The site on this plasmid stabilization protein posed a mixed chemical problem: its helices exposed aromatic and aliphatic side chains among charged ones, so an antibody had to cover greasy surface while accommodating groups that prefer water. All structures and binding outcomes described here were computed, not measured.

Target sequence: MTKAIVYSSRAREDVLDIWYWIAKNSGLSTADKIIEQIENRISRLADHPEMGPARPDIAETARMLVVERWLVLYATDGDAVRVVRVVDGVVDLRRVGWDV

Starting antibody Fv: VH: QVQLVESGGGVVRPGRSLRLSCAASGFTFSKFEMNWVRQAPGKGLEWVAYINTDGNVKYYRDSVKGRFTISRDDSKNTLYLQMNSLRTEDTAVYYCARGRLLHRYYGDDEDDGVVWGLGTTVTVSS VL: DIVMTQSPLSLSVTPGEPASISCRSSQSLQVLFGYNILDWYLQKPGHSPQLLIYLASNRDSGVPDRFSGSGSGTEYTLKISRVEAEDVGVYYCMQDYQDPWTFGQGTKLEIK

This is the structural model for those sequences.
């Protein structure tokens, strides 16, 4: 059964920050395109919620999907895929907060 | 505490040069894009120059392009503005301003809002 | 460049009365998830600007709740529900949607 995709408030801010960075360095059109690619990959989690491997080193329920250079940290339950964070792959994941 | 302190302003004749410095403390300087903004006496705020985190992308307002150079030295937590061929219309208070943190690469605890310095006064007069 | 237009350019207000300042942008400042990339600053006499409102409607830490921001797209409003003497200064809107930063002309708020 297809699950809903839910972004946390912090994940929304993460995606906004990525958009800003790309827009300043590569232009608004490129920023929109890349954000669309990230959102499209995340949307596949609705039908394939276990596509990203489990990451208990981050948090007991954490899973991680790699999208280009970005890491999508998420958890699943019976009704939803909860996107917790979207961070650059260079980020020290030990410093990333987990608030599902 | 986050703090930006500008220095290097003064009174000079047209055609001369000044170098402004902005000393940063209380945050990880290398994570932030930086700007210079100026305010002529009795006037509004006017953006002057921008530098990205790597220092390899720089933008200038048209009226200063070719005369002003923005730079940063992350090892000294310092932003610079080299102002050459100064004109009377460059007379202003100059603020450095820390840009918004665009990526939260380094965790959640970093303060990410825009912060303004105290300002330094540049007067260009005959 | 995105042009930011403020109105009015000056206000004279009796303490305890409300004030409202408008800001219009030459293009939409709205992005994904409905965020609007518009800040409000107050510059008190003799001081550098200080952030009041970010992303159109969020108060910065320590800003009194009598300040509120609203709007989307190209039109934004800063409201002060009850003006106090400490609110005197010049208010600026600024866009950070695209480089370069651009500011409104400023609105000078004075006490009658």
């Amino acid at each position: 059964m297809t699950k809903a995709i839910v972004y946390s408030s912090r994940a929304r801010e993460d995606v906004l920050d990525i958009w800003y960075w790309i827009a300043k360095n590569s232009g608004l059109s490129t920023a929109d395109k890349i954000i669309e690619q990230i959102e499209n990959r995340i949307s596949r989690l609705a039908d394939h919620p276990e596509m990203g491997p489990a990451r208990p080193d981050i948090a007991e329920t954490a899973r991680m999907l790699v999208v280009e250079r970005w890491l999508v940290l998420y958890a699943t339950d019976g009704d939803a895929v909860r996107v917790v964070r979207v961070v650059d792959g260079v980020v020290d994941l030990r410093r990333v907060g987990w608030d599902v | 505490q986050v703090q930006l302190v500008e220095s290097g302003g003064g009174v000079v004749r047209p055609g001369r040069s000044l170098r402004l410095s902005c000393a940063a403390s209380g945050f990880t300087f290398s994570k932030f894009e930086m700007n210079w903004v100026r305010q002529a006496p009795g006037k509004g705020l006017e953006w002057v120059a921008y530098i990205n985190t790597d220092g390899n992308v720089k933008y200038y307002r048209d009226s200063v392009k070719g005369r002003f150079t923005i730079s940063r030295d992350d090892s000294k937590n310092t932003l610079y503005l080299q102002m050459n061929s100064l004109r009377t219309e460059d007379t202003a208070v100059y603020y450095c301003a820390r840009g918004r943190l665009l990526h939260r690469y380094y965790g959640d605890d970093e303060d990410d809002g825009v912060v303004w310095g105290l300002g330094t006064t540049v007067t260009v007069s005959s | 460049d995105i042009v930011m237009t403020q109105s009015p350019l000056s206000l004279s207000v009796t303490p305890g009365e409300p004030a409202s300042i408008s800001c219009r942008s030459s293009q939409s400042l709205q992005v994904l998830f409905g965020y609007n990339i518009l800040d409000w600053y107050l510059q008190k006499p003799g001081h550098s600007p200080q952030l009041l409102i970010y992303l159109a409607s969020n108060r910065d830490s320590g800003v009194p709740d009598r300040f509120s921001g609203s709007g989307s797209g190209t039109e934004y409003t800063l409201k002060i529900s009850r003006v106090e003497a400490e609110d005197v200064g010049v208010y600026y809107c600024m866009q950070d949607y695209q480089d370069p930063w651009t500011f409104g002309q400023g609105t000078k708020l004075e006490i009658k």

Numbering is sequential along each chain rather than by an antibody scheme. Antibody residues are labelled heavy or light, and all others belong to the target. Each variant was made from, and compared with, the template, meaning the best design at that point.

Changing light Phe33 to Ile greatly reduced predicted binding. In the starting design, this CDR-L1 ring lay against Tyr7, Arg12 and Val15. The variant gave no reliable pose, so it is only an inference that a smaller, branched side chain could not span that patch.

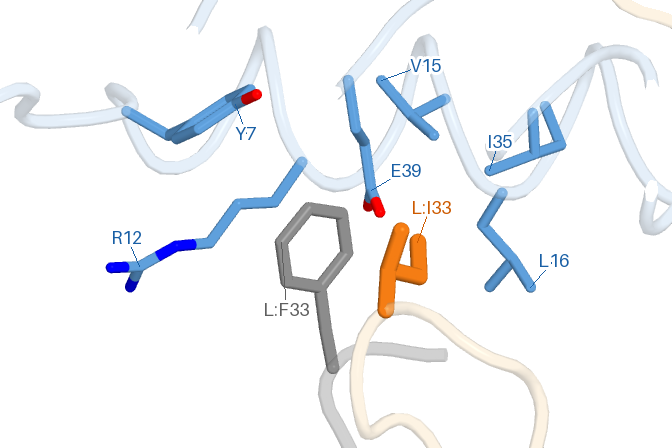
Light Phe33 to Ile near Tyr7, Arg12 and Val15, with the old side chain gray, the new one orange and target residues blue. These views use one predicted model apiece and draw its polar contacts as dashes; the discussion ignores those that don't recur across predictions.

Light Phe33 to Trp was also predicted to be deleterious, though less severely. Its pose was again uncertain. Tryptophan kept an aromatic face to offer Tyr7, Arg12 and Val15, but may have been too bulky for the space phenylalanine filled.

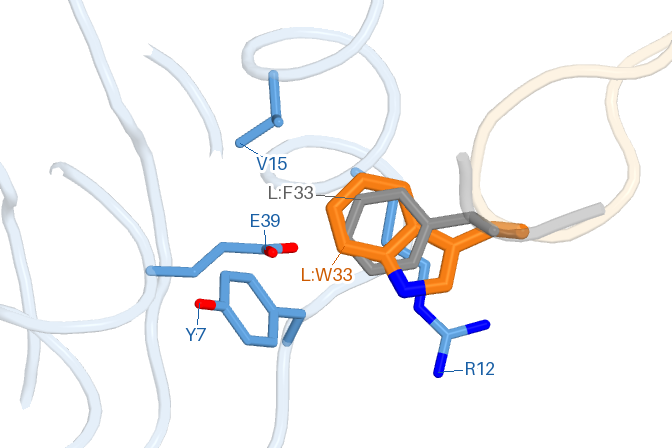
Light Phe33 to Trp beside Tyr7, Arg12, Val15 and Glu39.

Light Val31 to Ile with light Tyr97 to Leu underperformed in silico. Both original residues touched Trp19, and the tyrosine also reached Leu28. The replacements were hydrophobic, which hinted that shape mattered, but without a dependable pose or separate variants neither could be blamed.

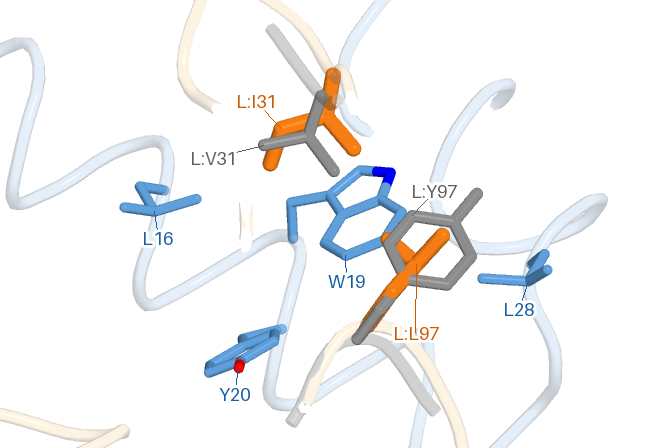
Light Val31 to Ile and light Tyr97 to Leu around Leu16, Trp19, Tyr20 and Leu28.

With heavy Leu101 to Arg and light Tyr35 to Asn, predicted affinity fell steeply. The leucine had no persistent target contact, whereas the tyrosine covered Arg12 and Leu16. Losing that ring was a plausible cause, although the variant could not be placed confidently and the added charge may have contributed.

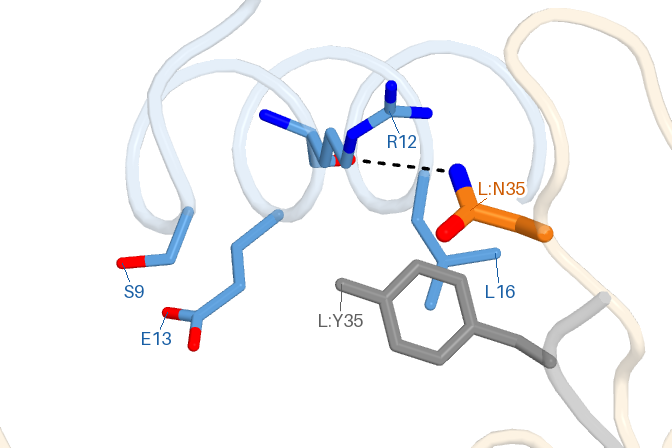
Light Tyr35 to Asn near Ser9, Arg12, Glu13 and Leu16.

Light Tyr35 to Phe left predicted binding essentially unchanged, and the starting design remained the template. Phenylalanine rested on Arg12 and Leu16 as tyrosine had, suggesting that the hydroxyl contributed little.

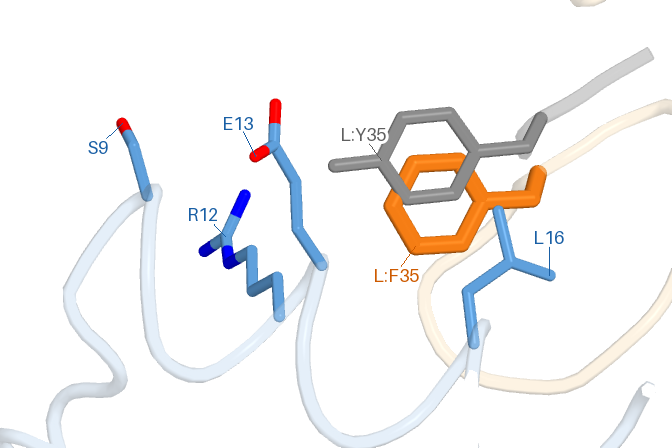
Light Tyr35 to Phe beside Arg12 and Leu16.

Heavy Leu102 to Asn with heavy Gly107 to Asp improved predicted binding, and both CDR-H3 changes entered the template. The leucine had leaned on Tyr20 and Trp21, while asparagine only grazed Trp21. Aspartate, like the glycine before it, merely brushed Arg95. An acid near arginine might help electrostatically, but these contacts did not explain the gain or show which change produced it.

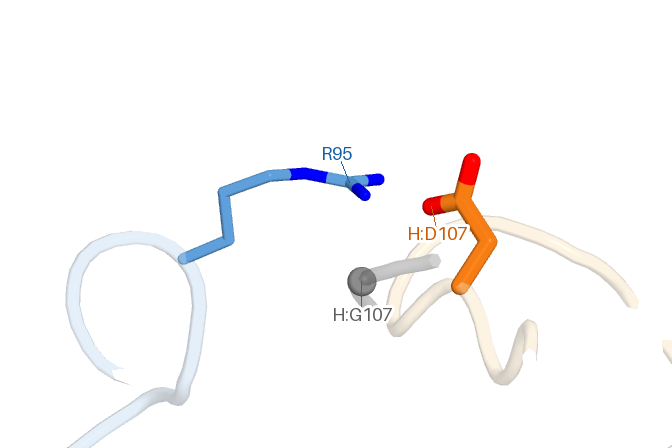
Heavy Gly107 to Asp near Arg95, with the old binder laid onto the new pose.

Light Tyr35 to Leu was computed to be strongly unfavorable. Leucine kept the contact with Leu16 but lost Arg12, and nearby light Leu32 left Val15, Leu16 and Trp19 for the target's Ile35. A flat ring can lie along an arginine side chain, and hydrophobicity alone apparently could not replace it.

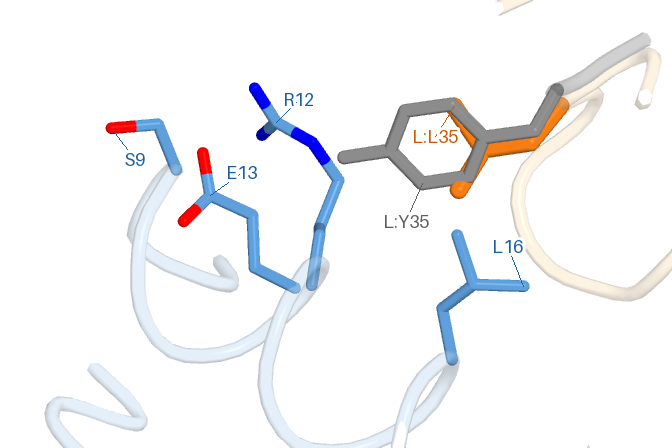
Light Tyr35 to Leu with Ser9, Arg12, Glu13 and Leu16.

Changing light Asp99 to Phe raised predicted affinity sharply, and this variant became the template. The CDR-L3 aspartate had touched Lys24 and formed a salt bridge with it, whereas phenylalanine kept only the packing. Lysine has a long hydrocarbon stem, and with heavy Glu33 already pairing its charge, a ring may have served better than another acid. Elsewhere, light Tyr97 regained Leu28, heavy Arg104 gained a backbone hydrogen bond to Arg10, and heavy Arg100 let go of Tyr20.

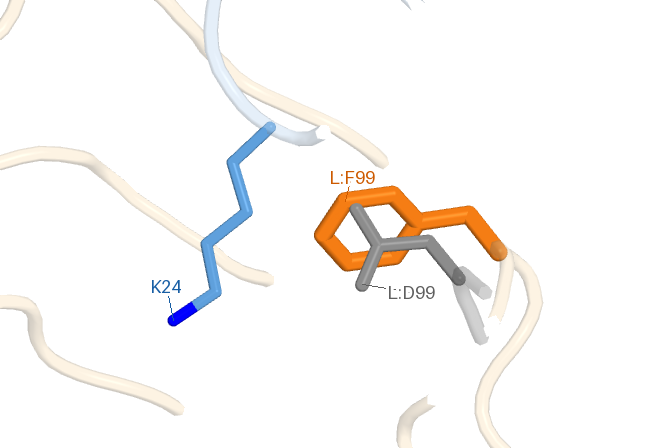
Light Asp99 to Phe beside Lys24.

Heavy Tyr50 to Asp reduced predicted binding. This CDR-H2 tyrosine also lay against Lys24, while the short aspartate made no lasting contact with the target. A complementary charge seemingly did not repay the lost packing.

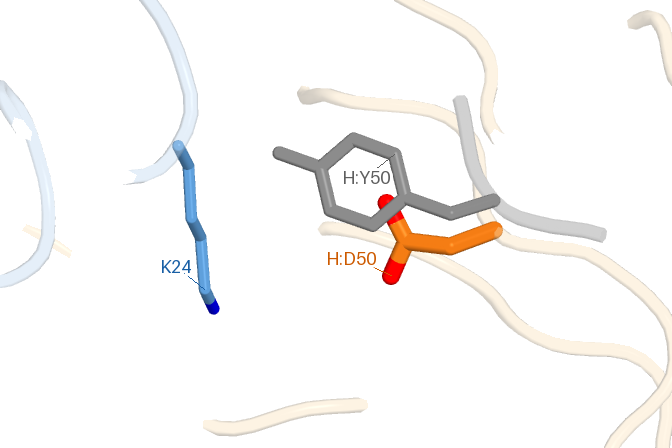
Heavy Tyr50 to Asp near Lys24.

Heavy Asp109 to Trp with light Tyr97 to Ile was predicted to be deleterious. Tryptophan settled against Arg95, which the aspartate had hardly reached, but isoleucine lost Leu28 and only skimmed Trp19. The pose shifted, and heavy Tyr105 lost contact with Arg85 and Val87. These losses probably outweighed the new packing.

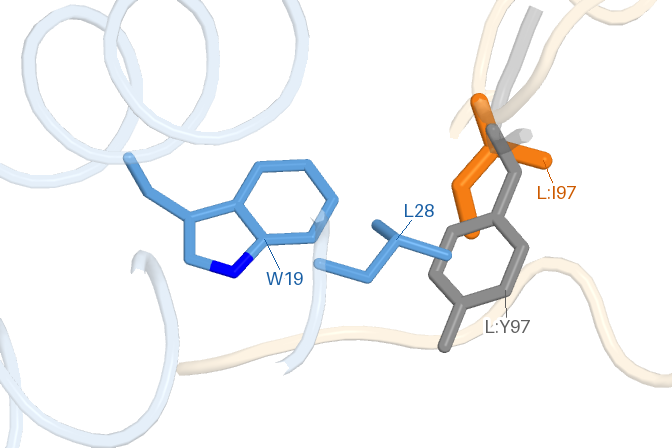
Light Tyr97 to Ile near Trp19 and Leu28.

Predicted affinity fell with heavy Tyr105 to Phe and light Ile37 to Arg. The tyrosine had contacted Val87, Asp88 and Val91 and made a backbone hydrogen bond to Arg85, while phenylalanine touched only Ile18 and Asp88. Arginine kept isoleucine's contact with Tyr20, but light Tyr35 lost Arg12 and light Tyr97 lost Trp19 and Leu28. Either change could have been responsible.

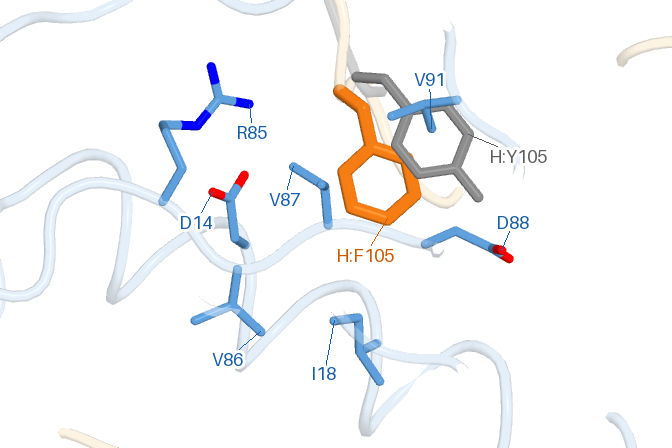
Heavy Tyr105 to Phe among Ile18, Arg85, Val87, Asp88 and Val91.

Heavy Glu33 to Tyr was predicted to be neutral and was not kept. This CDR-H1 change gave up a salt bridge with Lys24 for ring contacts across Tyr20, Trp21 and Lys24, while heavy Tyr50 and heavy Tyr59 lost their hold on that lysine. The gains and losses appeared to cancel.

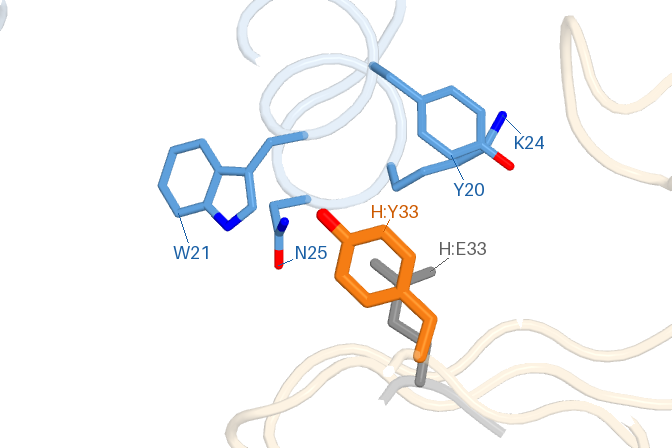
Heavy Glu33 to Tyr beside Tyr20, Trp21, Lys24 and Asn25.

With heavy Asn102 to Thr, predicted binding was about the same, so the template stood. Asparagine made only glancing contact with Lys24, and threonine with Asp17, as might be expected of small polar residues at the edge of an interface.

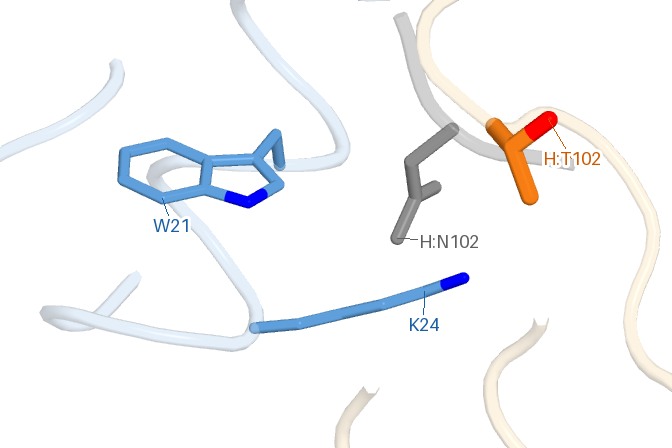
Heavy Asn102 to Thr near Trp21 and Lys24.

Heavy Asp107 to Glu was likewise computed to be neutral and was not carried forward. In the current template the aspartate formed a salt bridge with Arg10, and glutamate preserved it. The pairing seemed to tolerate an extra methylene.

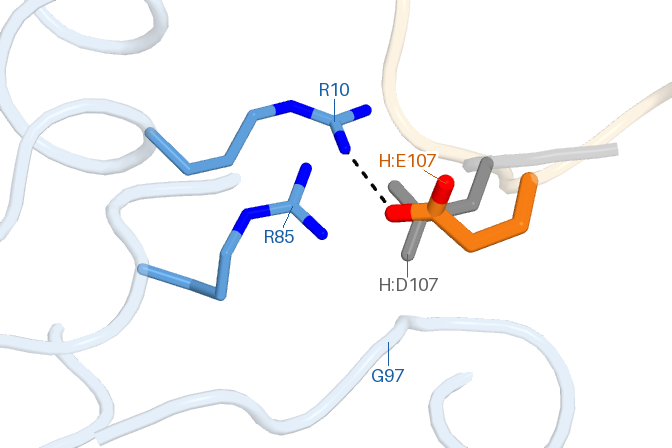
Heavy Asp107 to Glu with Arg10, Arg85 and Gly97.

Heavy Tyr59 to Phe combined with heavy Tyr105 to Arg underperformed in silico. Phenylalanine lacked the hydroxyl for the hydrogen bond to the Lys24 backbone. Arginine retained none of the tyrosine's contacts from Arg85 to Val91, and neighboring heavy Tyr106 lost Asp92. Both changes removed interactions, so their costs could not be separated.

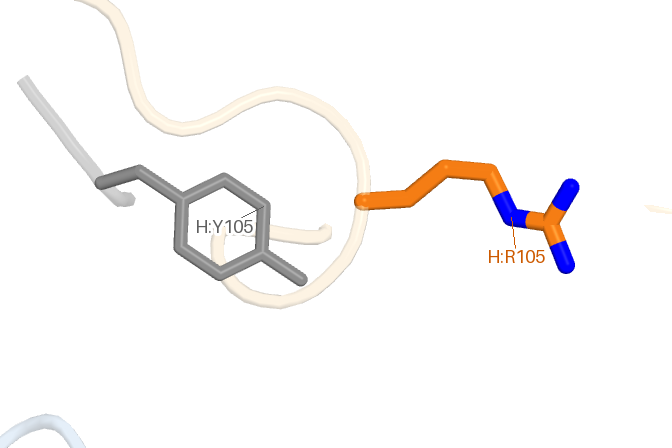
Heavy Tyr105 to Arg, with the old binder laid onto the new pose and no target residue close enough to draw.

Heavy Tyr50 to Glu with light Val31 to Met greatly reduced predicted binding. Locally, glutamate replaced packing on Lys24 with a salt bridge, and methionine added Leu16 to valine's contact with Trp19. However, the pose moved, and CDR-H3 lost its backbone hydrogen bonds to Arg10 and Arg85 and its contact with Val87. Attractive local contacts may have come at the expense of the overall fit.

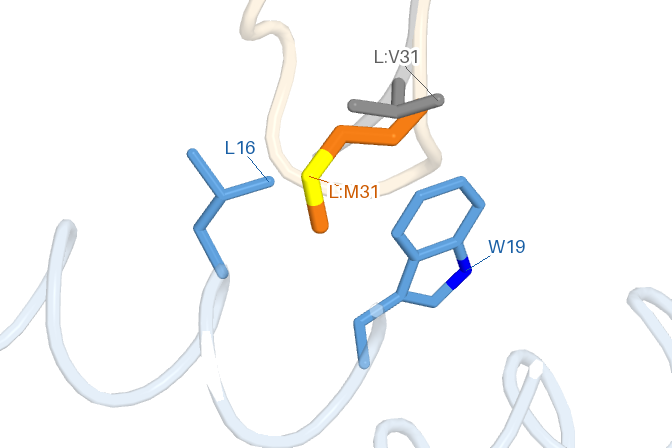
Light Val31 to Met beside Leu16 and Trp19.

Light Tyr35 to Trp was computed to be unfavorable. Both rings lay on Arg12 and Leu16, so the contacts did not explain the drop. Taken with the phenylalanine and leucine variants, it suggested a preference for a single six-membered ring.

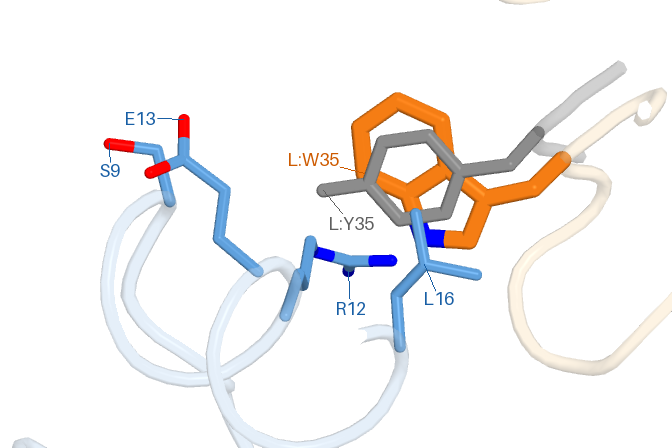
Light Tyr35 to Trp near Ser9, Arg12, Glu13 and Leu16.

The best design overall carried heavy Leu102 to Asn, heavy Gly107 to Asp and light Asp99 to Phe. It far outperformed the start in silico, and its interface was modelled with confidence.

Final sequence: VH: QVQLVESGGGVVRPGRSLRLSCAASGFTFSKFEMNWVRQAPGKGLEWVAYINTDGNVKYYRDSVKGRFTISRDDSKNTLYLQMNSLRTEDTAVYYCARGRLNHRYYDDDEDDGVVWGLGTTVTVSS VL: DIVMTQSPLSLSVTPGEPASISCRSSQSLQVLFGYNILDWYLQKPGHSPQLLIYLASNRDSGVPDRFSGSGSGTEYTLKISRVEAEDVGVYYCMQDYQFPWTFGQGTKLEIK

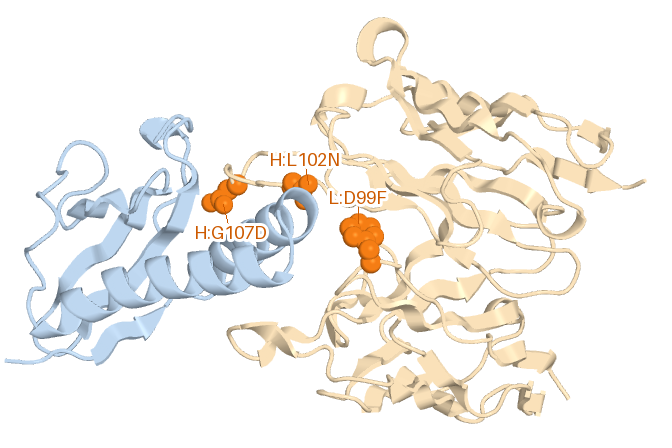
The whole final complex, with the target pale blue, the binder pale orange and side chains that differ from the start as orange spheres.

Against this target, the predictions favored aromatic rings of well-matched size along the helix: phenylalanine at light 33 against Tyr7, Arg12 and Val15, and tyrosine or phenylalanine at light 35 across Arg12 and Leu16. Around Lys24 they favored packing by light Phe99 and heavy Tyr50, with either glutamate or tyrosine at heavy 33. On the weaker evidence of paired changes, they supported keeping light Val31 and light Tyr97 on Trp19, heavy Tyr59 at the Lys24 backbone, and heavy Tyr105 on the strand around Val87. A small polar residue at heavy 102 and an acid at heavy 107, near Arg10, were favored together. The predictions argued against aliphatic residues or tryptophan at light 33 and light 35, against acids in place of the rings at heavy 50 and light 99, and against new contacts that pulled CDR-H3 away from its backbone hydrogen bonds.